Tuning a nanobody against an Acidobacteriota carrier domain

The target was a carrier domain-containing protein from an Acidobacteriota bacterium, or possibly one domain of it: MHECNAKDLRDFLNLYLAEKLQADGRSFPDDFGDSCDLLLSGVIDSLGLVELMTALQERCGREIDFDALDPEQMTKVGPLCDFVADQMERFPSSEKLAISGGSLLA

The starting binder was this nanobody: QVQLVESGGGLVQPRGSLRLSCAASGFTSIILAVSWYRQAPGKEREMVSTIELLIGITNYSDSVKGRFTISRDNAKNTVYLHMNSLKPEDTAVYYCNALTFRGNPWGQGTQVTVSS

This is the structural model for those sequences.
């Protein structure tokens, strides 16, 4: 089971970004945290942001409407994680799965 | 879905100038970046220039630095490629490509021909 609360998402994002930065021979900025802007800080570029969003959707097991998030907020660690967590709380994906295992039967 | 339409291509003499336009329309998705690519006969499609729209960073291939400028007009939902000091080597079909959360749509292309 994938819990996607705001703390879980921050933990995931930190691990995801640490792996990407290590692959490039880079480290986190000293002030990395909720107020960090991922694009302005240079941690990722726009393609990296799309890849991160894809990874978040895979981690949470469903599509997330990132076009609903304010563009000025979507690049910041805190607002991004809070938005995703709120989406998971408001629209649980379990209601779309009627049958566990095997085929879908009414 | 984002749709892209290029325009402004044509026939031009060496050292001439052209301005290409990439107009975005259609169902709304946030456009994170717009890139110009080109493909000359017998060559692979190659990146020419990119503008990252959230923070305004621009990038250019070495072959066009100092001659081409990418810019945007948000009121018109349009990205421009200003091409100066054109050379026969710039002859190609020019394509724009958008980076969105919902895909990377391409335009149909516009032909630029630089003839001596």
């Amino acid at each position: 089971m994938h819990e996607c609360n705001a703390k879980d998402l921050r933990d995931f994002l930190n691990l995801y970004l640490a792996e990407k930065l290590q692959a490039d021979g880079r480290s986190f900025p000293d002030d990395f945290g909720d107020s960090c802007d991922l694009l302005l800080s240079g941690v990722i570029d726009s393609l990296g942001l799309v890849e991160l969003m894809t990874a978040l959707q895979e981690r949470c097991g469903r599509e997330i409407d990132f076009d609903a998030l304010d563009p000025e907020q979507m690049t910041k660690v805190g607002p991004l994680c809070d938005f995703v967590a709120d989406q998971m709380e408001r629209f649980p994906s379990s209601e779309k799965l009627a049958i566990s295992g095997g085929s879908l039967l009414a | 879905q984002v749709q892209l339409v290029e325009s402004g291509g044509g026939l031009v003499q060496p050292r001439g100038s052209l301005r290409l336009s990439c107009a975005a329309s259609g169902f709304t998705s946030i456009i994170l970046a717009v890139s110009w690519y080109r493909q000359a006969p017998g060559k692979e499609r190659e990146m020419v220039s990119t503008i990252e729209l959230l923070i305004g960073i621009t990038n250019y291939s070495d072959s066009v630095k100092g001659r081409f400028t990418i810019s945007r007009d948000n009121a018109k939902n349009t990205v421009y490629l200003h091409m100066n000091s054109l050379k026969p080597e710039d002859t190609a079909v020019y394509y724009c490509n958008a980076l969105t959360f919902r895909g990377n749509p391409w335009g149909q292309g516009t032909q630029v021909t630089v003839s001596s």

The site was largely helical, with hydrophobic target residues such as L39, L40, V50, M53, F66 and M74 alongside the polar S46 and the acidic D45, D65 and D67. The nanobody's CDR1 loop met target D67, CDR2 covered target L39, L40 and S46, and CDR3 lay around target V50. Numbering is sequential along each chain and follows no antibody scheme. All structures and outcomes were computed, not measured, with each effect judged by comparing predicted interfaces.

1. The first variant changed the nanobody's L to F at position 32 and F to M at position 101, and was predicted to boost binding. In CDR1, L32 had only grazed the target, whereas the larger F32 ring packed against target L49, V50, M53 and M74. In CDR3, M101 kept target V50, M53 and F66 but gave up M74. Nanobody R102 also traded its salt bridges with target D65 and D67 for one with E63. Both mutations were carried forward, making this the current lead.

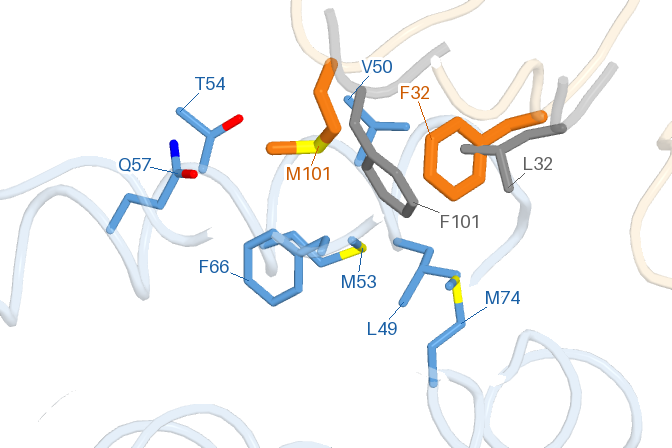
L to F at 32 and F to M at 101 near target V50, M53, F66 and M74, with old side chains gray, new ones orange and target residues blue. In every panel, a dashed line is a polar contact in that particular model; the text goes by what most predictions agree on, which may be fewer bonds.

2. With E to D at position 52, the nanobody was less likely to bind, by the model. E52, in CDR2, had rested on target S46 and hydrogen bonded to its side chain and backbone. D52 kept only the side-chain bond, probably because aspartate is a carbon shorter.

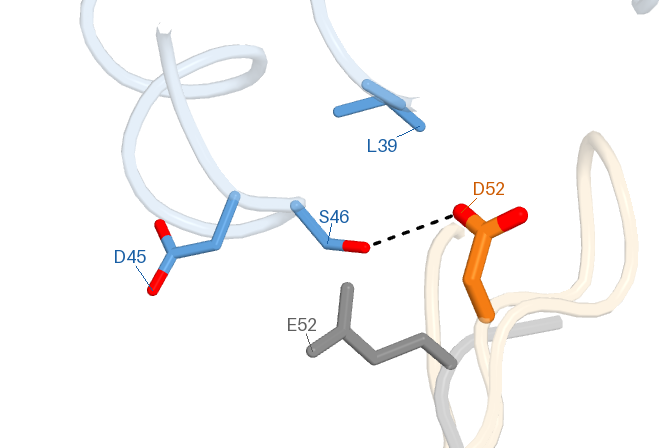
E to D at 52, beside target L39, D45 and S46.

3. Changing F to W at position 32 and R to K at position 102 was predicted to diminish binding sharply. In the current lead, F32 sat on the hydrophobic patch around target M53, and R102 paired with target E63. The variant could not be placed reliably, so crowding by the larger tryptophan was only a guess.

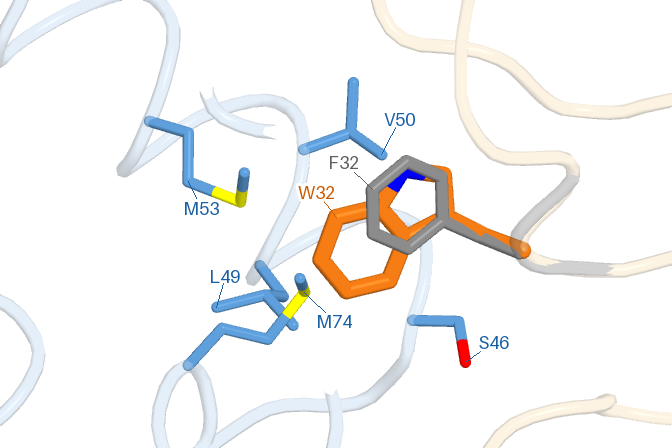
F to W at 32, laid onto the current lead's pose near target L49, V50, M53 and M74.

4. L to W at position 54, with T to V at position 100, made binding far less likely in the model. Nanobody L54 had nestled against target L39, M74 and T75, while nanobody T100 only brushed target V50. Tryptophan may have been too bulky, but there was no dependable structure to show it.

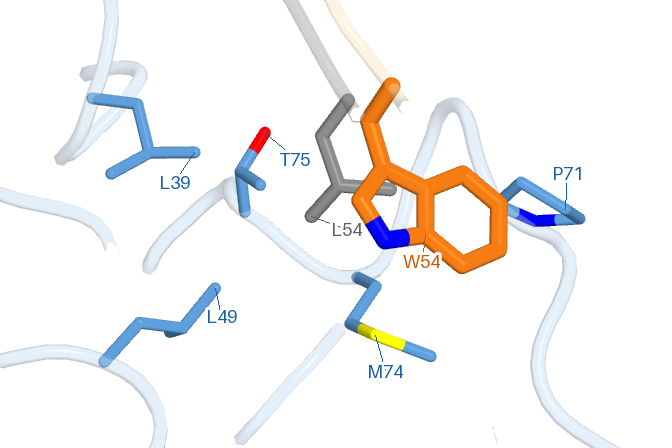
L to W at 54, with target L39, P71, M74 and T75.

5. Next came F to M at position 32 and L to G at position 99, and predicted binding fell steeply. L99, in CDR3, had lain against target S46, L47 and V50. The model found no convincing arrangement, plausibly because losing that side chain and the F32 ring removed too much hydrophobic packing.

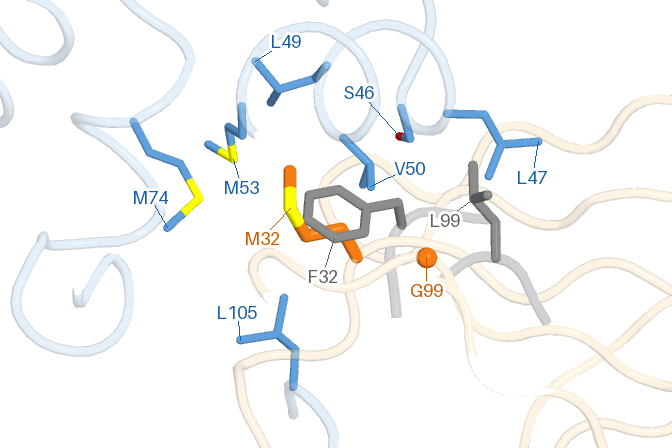
F to M at 32 and L to G at 99, among target S46, L47, V50 and M53.

6. S to T at position 29 and I to V at position 55 were together predicted to boost binding. Nanobody S29 had scarcely reached target D67, but T29 hydrogen bonded to it. In CDR2, the smaller V55 still packed against target L39 and L40. The new bond may have helped, though the pose also shifted and neither mutation was tried alone. This variant became the current lead.

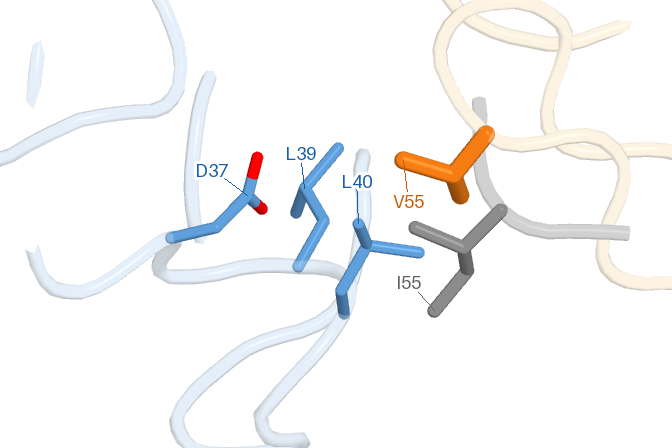
I to V at 55, next to target D37, L39 and L40.

7. On its own, F to L at position 32 diminished predicted binding. Where the ring had packed against target L49, V50, M53 and M74, leucine only skimmed the surface. This isolated position 32 and suggested that the patch needed phenylalanine's breadth as well as its hydrophobicity.

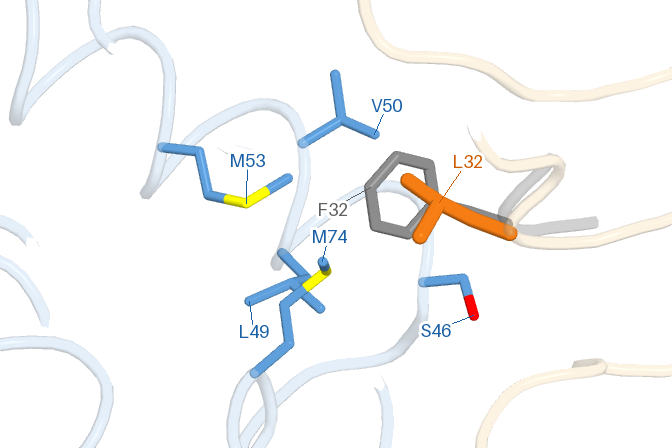
F to L at 32, facing target L49, V50, M53 and M74.

8. The variant with I to R at position 57 was more likely to bind, by the model. I57, in CDR2, had made only faint contact with target L39, whereas R57 hydrogen bonded to that residue's backbone. Arginine's length and hydrogen bond donors probably let it use a carbonyl that isoleucine could not. The current lead now included R57.

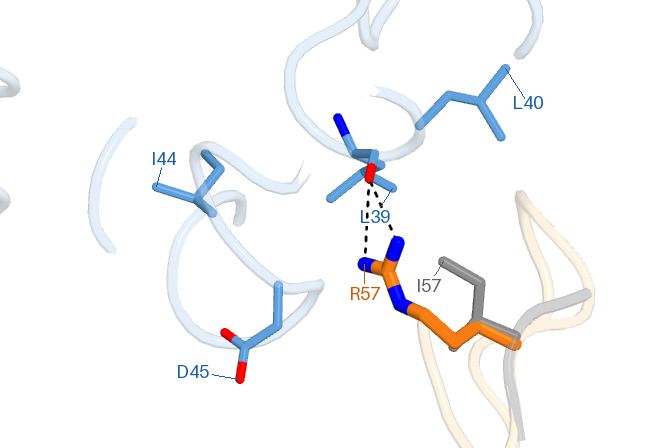
I to R at 57, near target L39, L40, I44 and D45.

9. E to Q at position 52 was predicted to diminish binding. The contacts did not explain this: Q52 kept the hydrogen bonds to target S46 and added packing against target D45. Removing a negative charge near an aspartate might have seemed helpful, yet the model preferred glutamate.

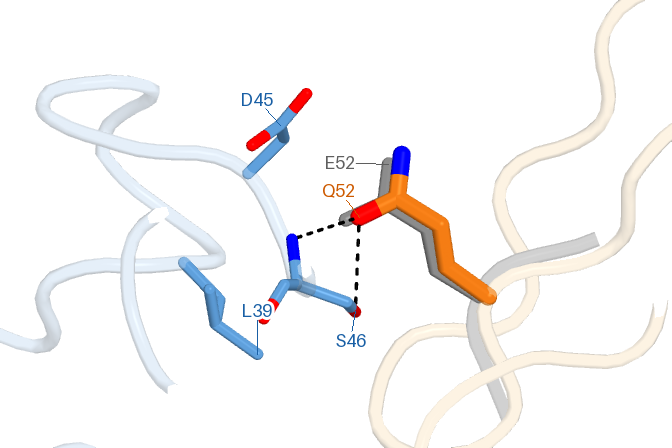
E to Q at 52, with target L39, D45 and S46.

10. Pairing F to Y at position 32 with E to P at position 52 left the nanobody far less likely to bind, by the model. No trustworthy complex emerged. Tyrosine would bring a hydroxyl to a hydrophobic patch, and proline could not reproduce glutamate's bonds to target S46, so either might have been responsible.

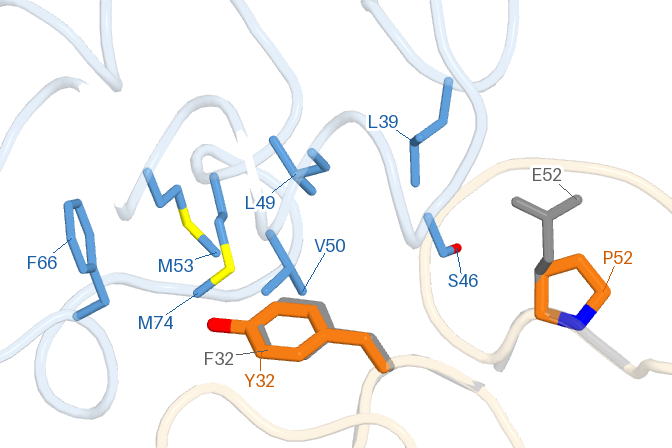
F to Y at 32 and E to P at 52, laid onto the current lead's pose by target S46, V50, M53 and M74.

11. I to T at position 30 plus F to G at position 32 greatly diminished predicted binding. Nanobody I30 had packed against target D67 and M74, with a backbone hydrogen bond to D67. The variant's placement was uncertain, perhaps because CDR1 had lost so much hydrophobic surface.

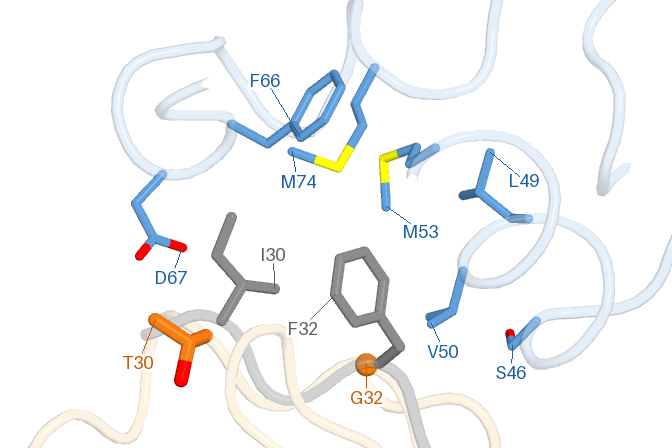
I to T at 30 and F to G at 32, overlaid on the current lead's pose near target M53, D67 and M74.

12. After T to Y at position 28 and E to T at position 52, the model rated binding much less likely. Nanobody T28 had lain at the fringe of target D67. Threonine at 52 was probably too short to hold target S46 as glutamate had, but without a reliable structure the tyrosine could not be ruled out.

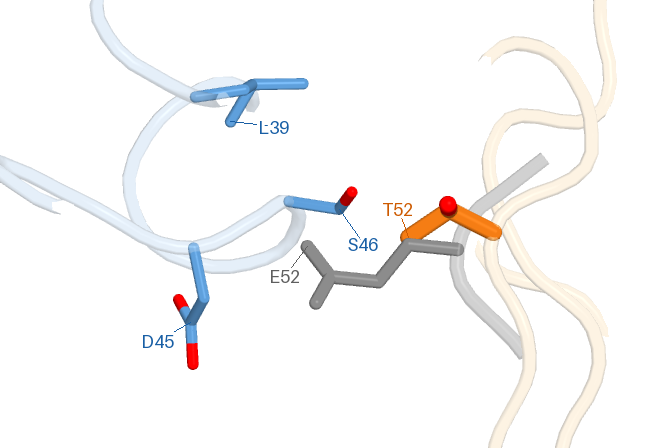
E to T at 52, overlaid on the current lead's pose beside target L39, D45 and S46.

13. M to S at position 101 was expected to diminish binding. Methionine had packed against target V50, M53 and F66, while the small, polar serine hardly reached the surface. Nanobody R102 regained a salt bridge with target D65, which apparently did not make up for the lost packing.

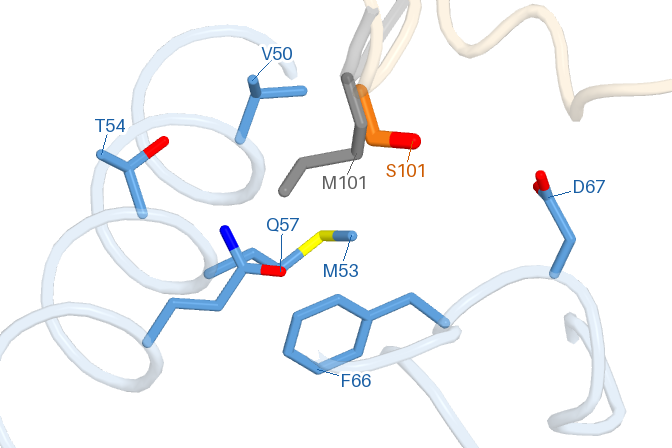
M to S at 101, facing target V50, M53, F66 and D67.

14. Combining L to Q at position 54 with L to F at position 99 was predicted to diminish binding severely. In the current lead, L54 touched target L39, and L99 covered target S46, L47 and V50. Added polarity at 54 or bulk at 99 could have disturbed this, but the model settled on no credible arrangement.

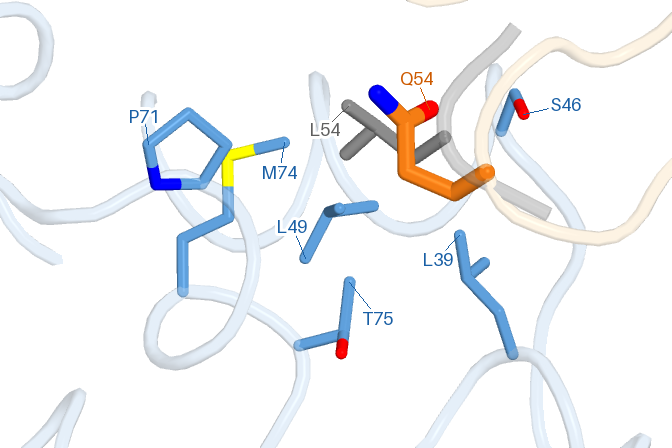
L to Q at 54, among target L39, L49, P71 and M74.

15. With M to Q at position 101 and R to H at position 102, binding was less likely, by the model. Q101 hydrogen bonded to target Q57 and the backbone of target I64, and kept target F66, but no longer packed against V50 or M53. Nanobody position 102 made only glancing contact before and after. The new polar bonds seemed a poor trade for hydrophobic cover, though histidine's share was not isolated.

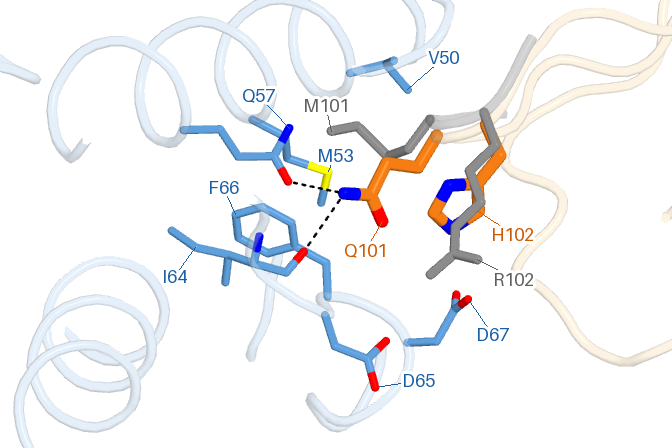
M to Q at 101 and R to H at 102, with target Q57, I64, F66 and D67.

16. F to G at position 32, alone, caused a large drop in predicted binding. Glycine offered no side chain to target L49, V50, M53 and M74, and the nanobody could no longer be placed with confidence. Losing the ring was therefore enough to produce a result like that of variant 11.

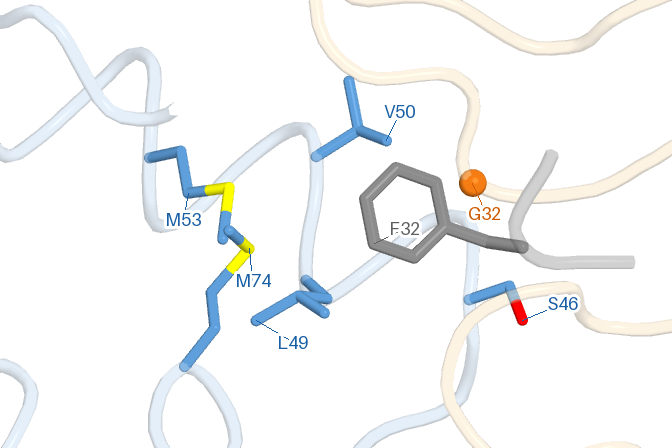
F to G at 32, by target L49, V50, M53 and M74.

17. F to L at position 32 and M to F at position 101 restored the starting residues there, and were predicted to diminish binding. F101 reached target M74 again, but L32 made only light contact and nanobody I30 lost its packing against M74. A ring in CDR3 apparently could not substitute for the one in CDR1.

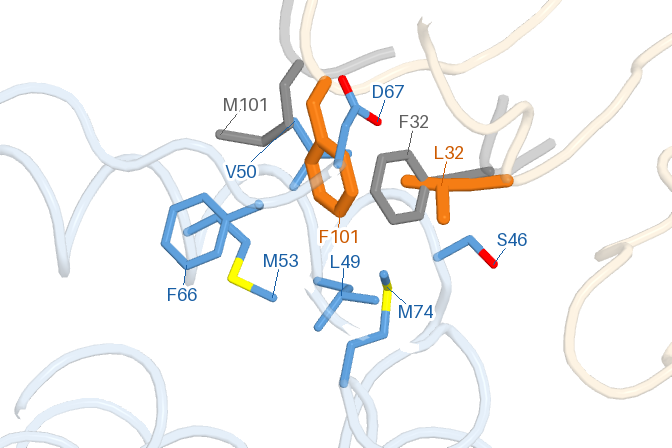
F to L at 32 and M to F at 101, around target V50, M53, F66 and M74.

The best design overall was variant 8, which had a confidently modelled interface and was predicted to be far more likely to bind than the start. It carried T29, F32, V55, R57 and M101: QVQLVESGGGLVQPRGSLRLSCAASGFTTIIFAVSWYRQAPGKEREMVSTIELLVGRTNYSDSVKGRFTISRDNAKNTVYLHMNSLKPEDTAVYYCNALTMRGNPWGQGTQVTVSS

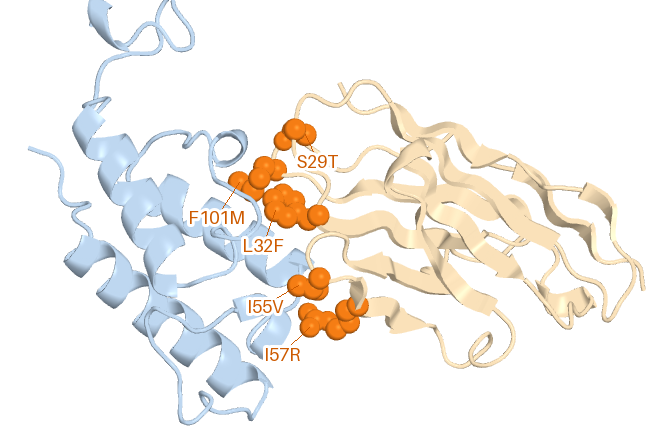
The final complex, with the target pale blue, the nanobody pale orange and side chains that differ from the start as orange spheres.

For this target, the predictions favored well-fitted hydrophobic cover over its L49, V50, M53, F66 and M74. The clearest preference was phenylalanine at nanobody position 32, where leucine did worse and glycine far worse. Methionine at 101 did better than serine. Nanobody I30 and L99 extended the packing, and L54 and V55 covered the area around target L39, although none of these was tested alone.

Around that core, the predictions favored particular polar contacts: glutamate at 52 for target S46, arginine at 57 for the backbone of target L39 and, less certainly, threonine at 29 for target D67. They argued against replacing E52 even with its close relatives, shrinking the side chains at 32 or 101, or giving up hydrophobic packing for extra polar bonds. Larger aromatics at 32, 54 and 99 also fared badly in the model, but always alongside a second mutation, so that warning was more tentative.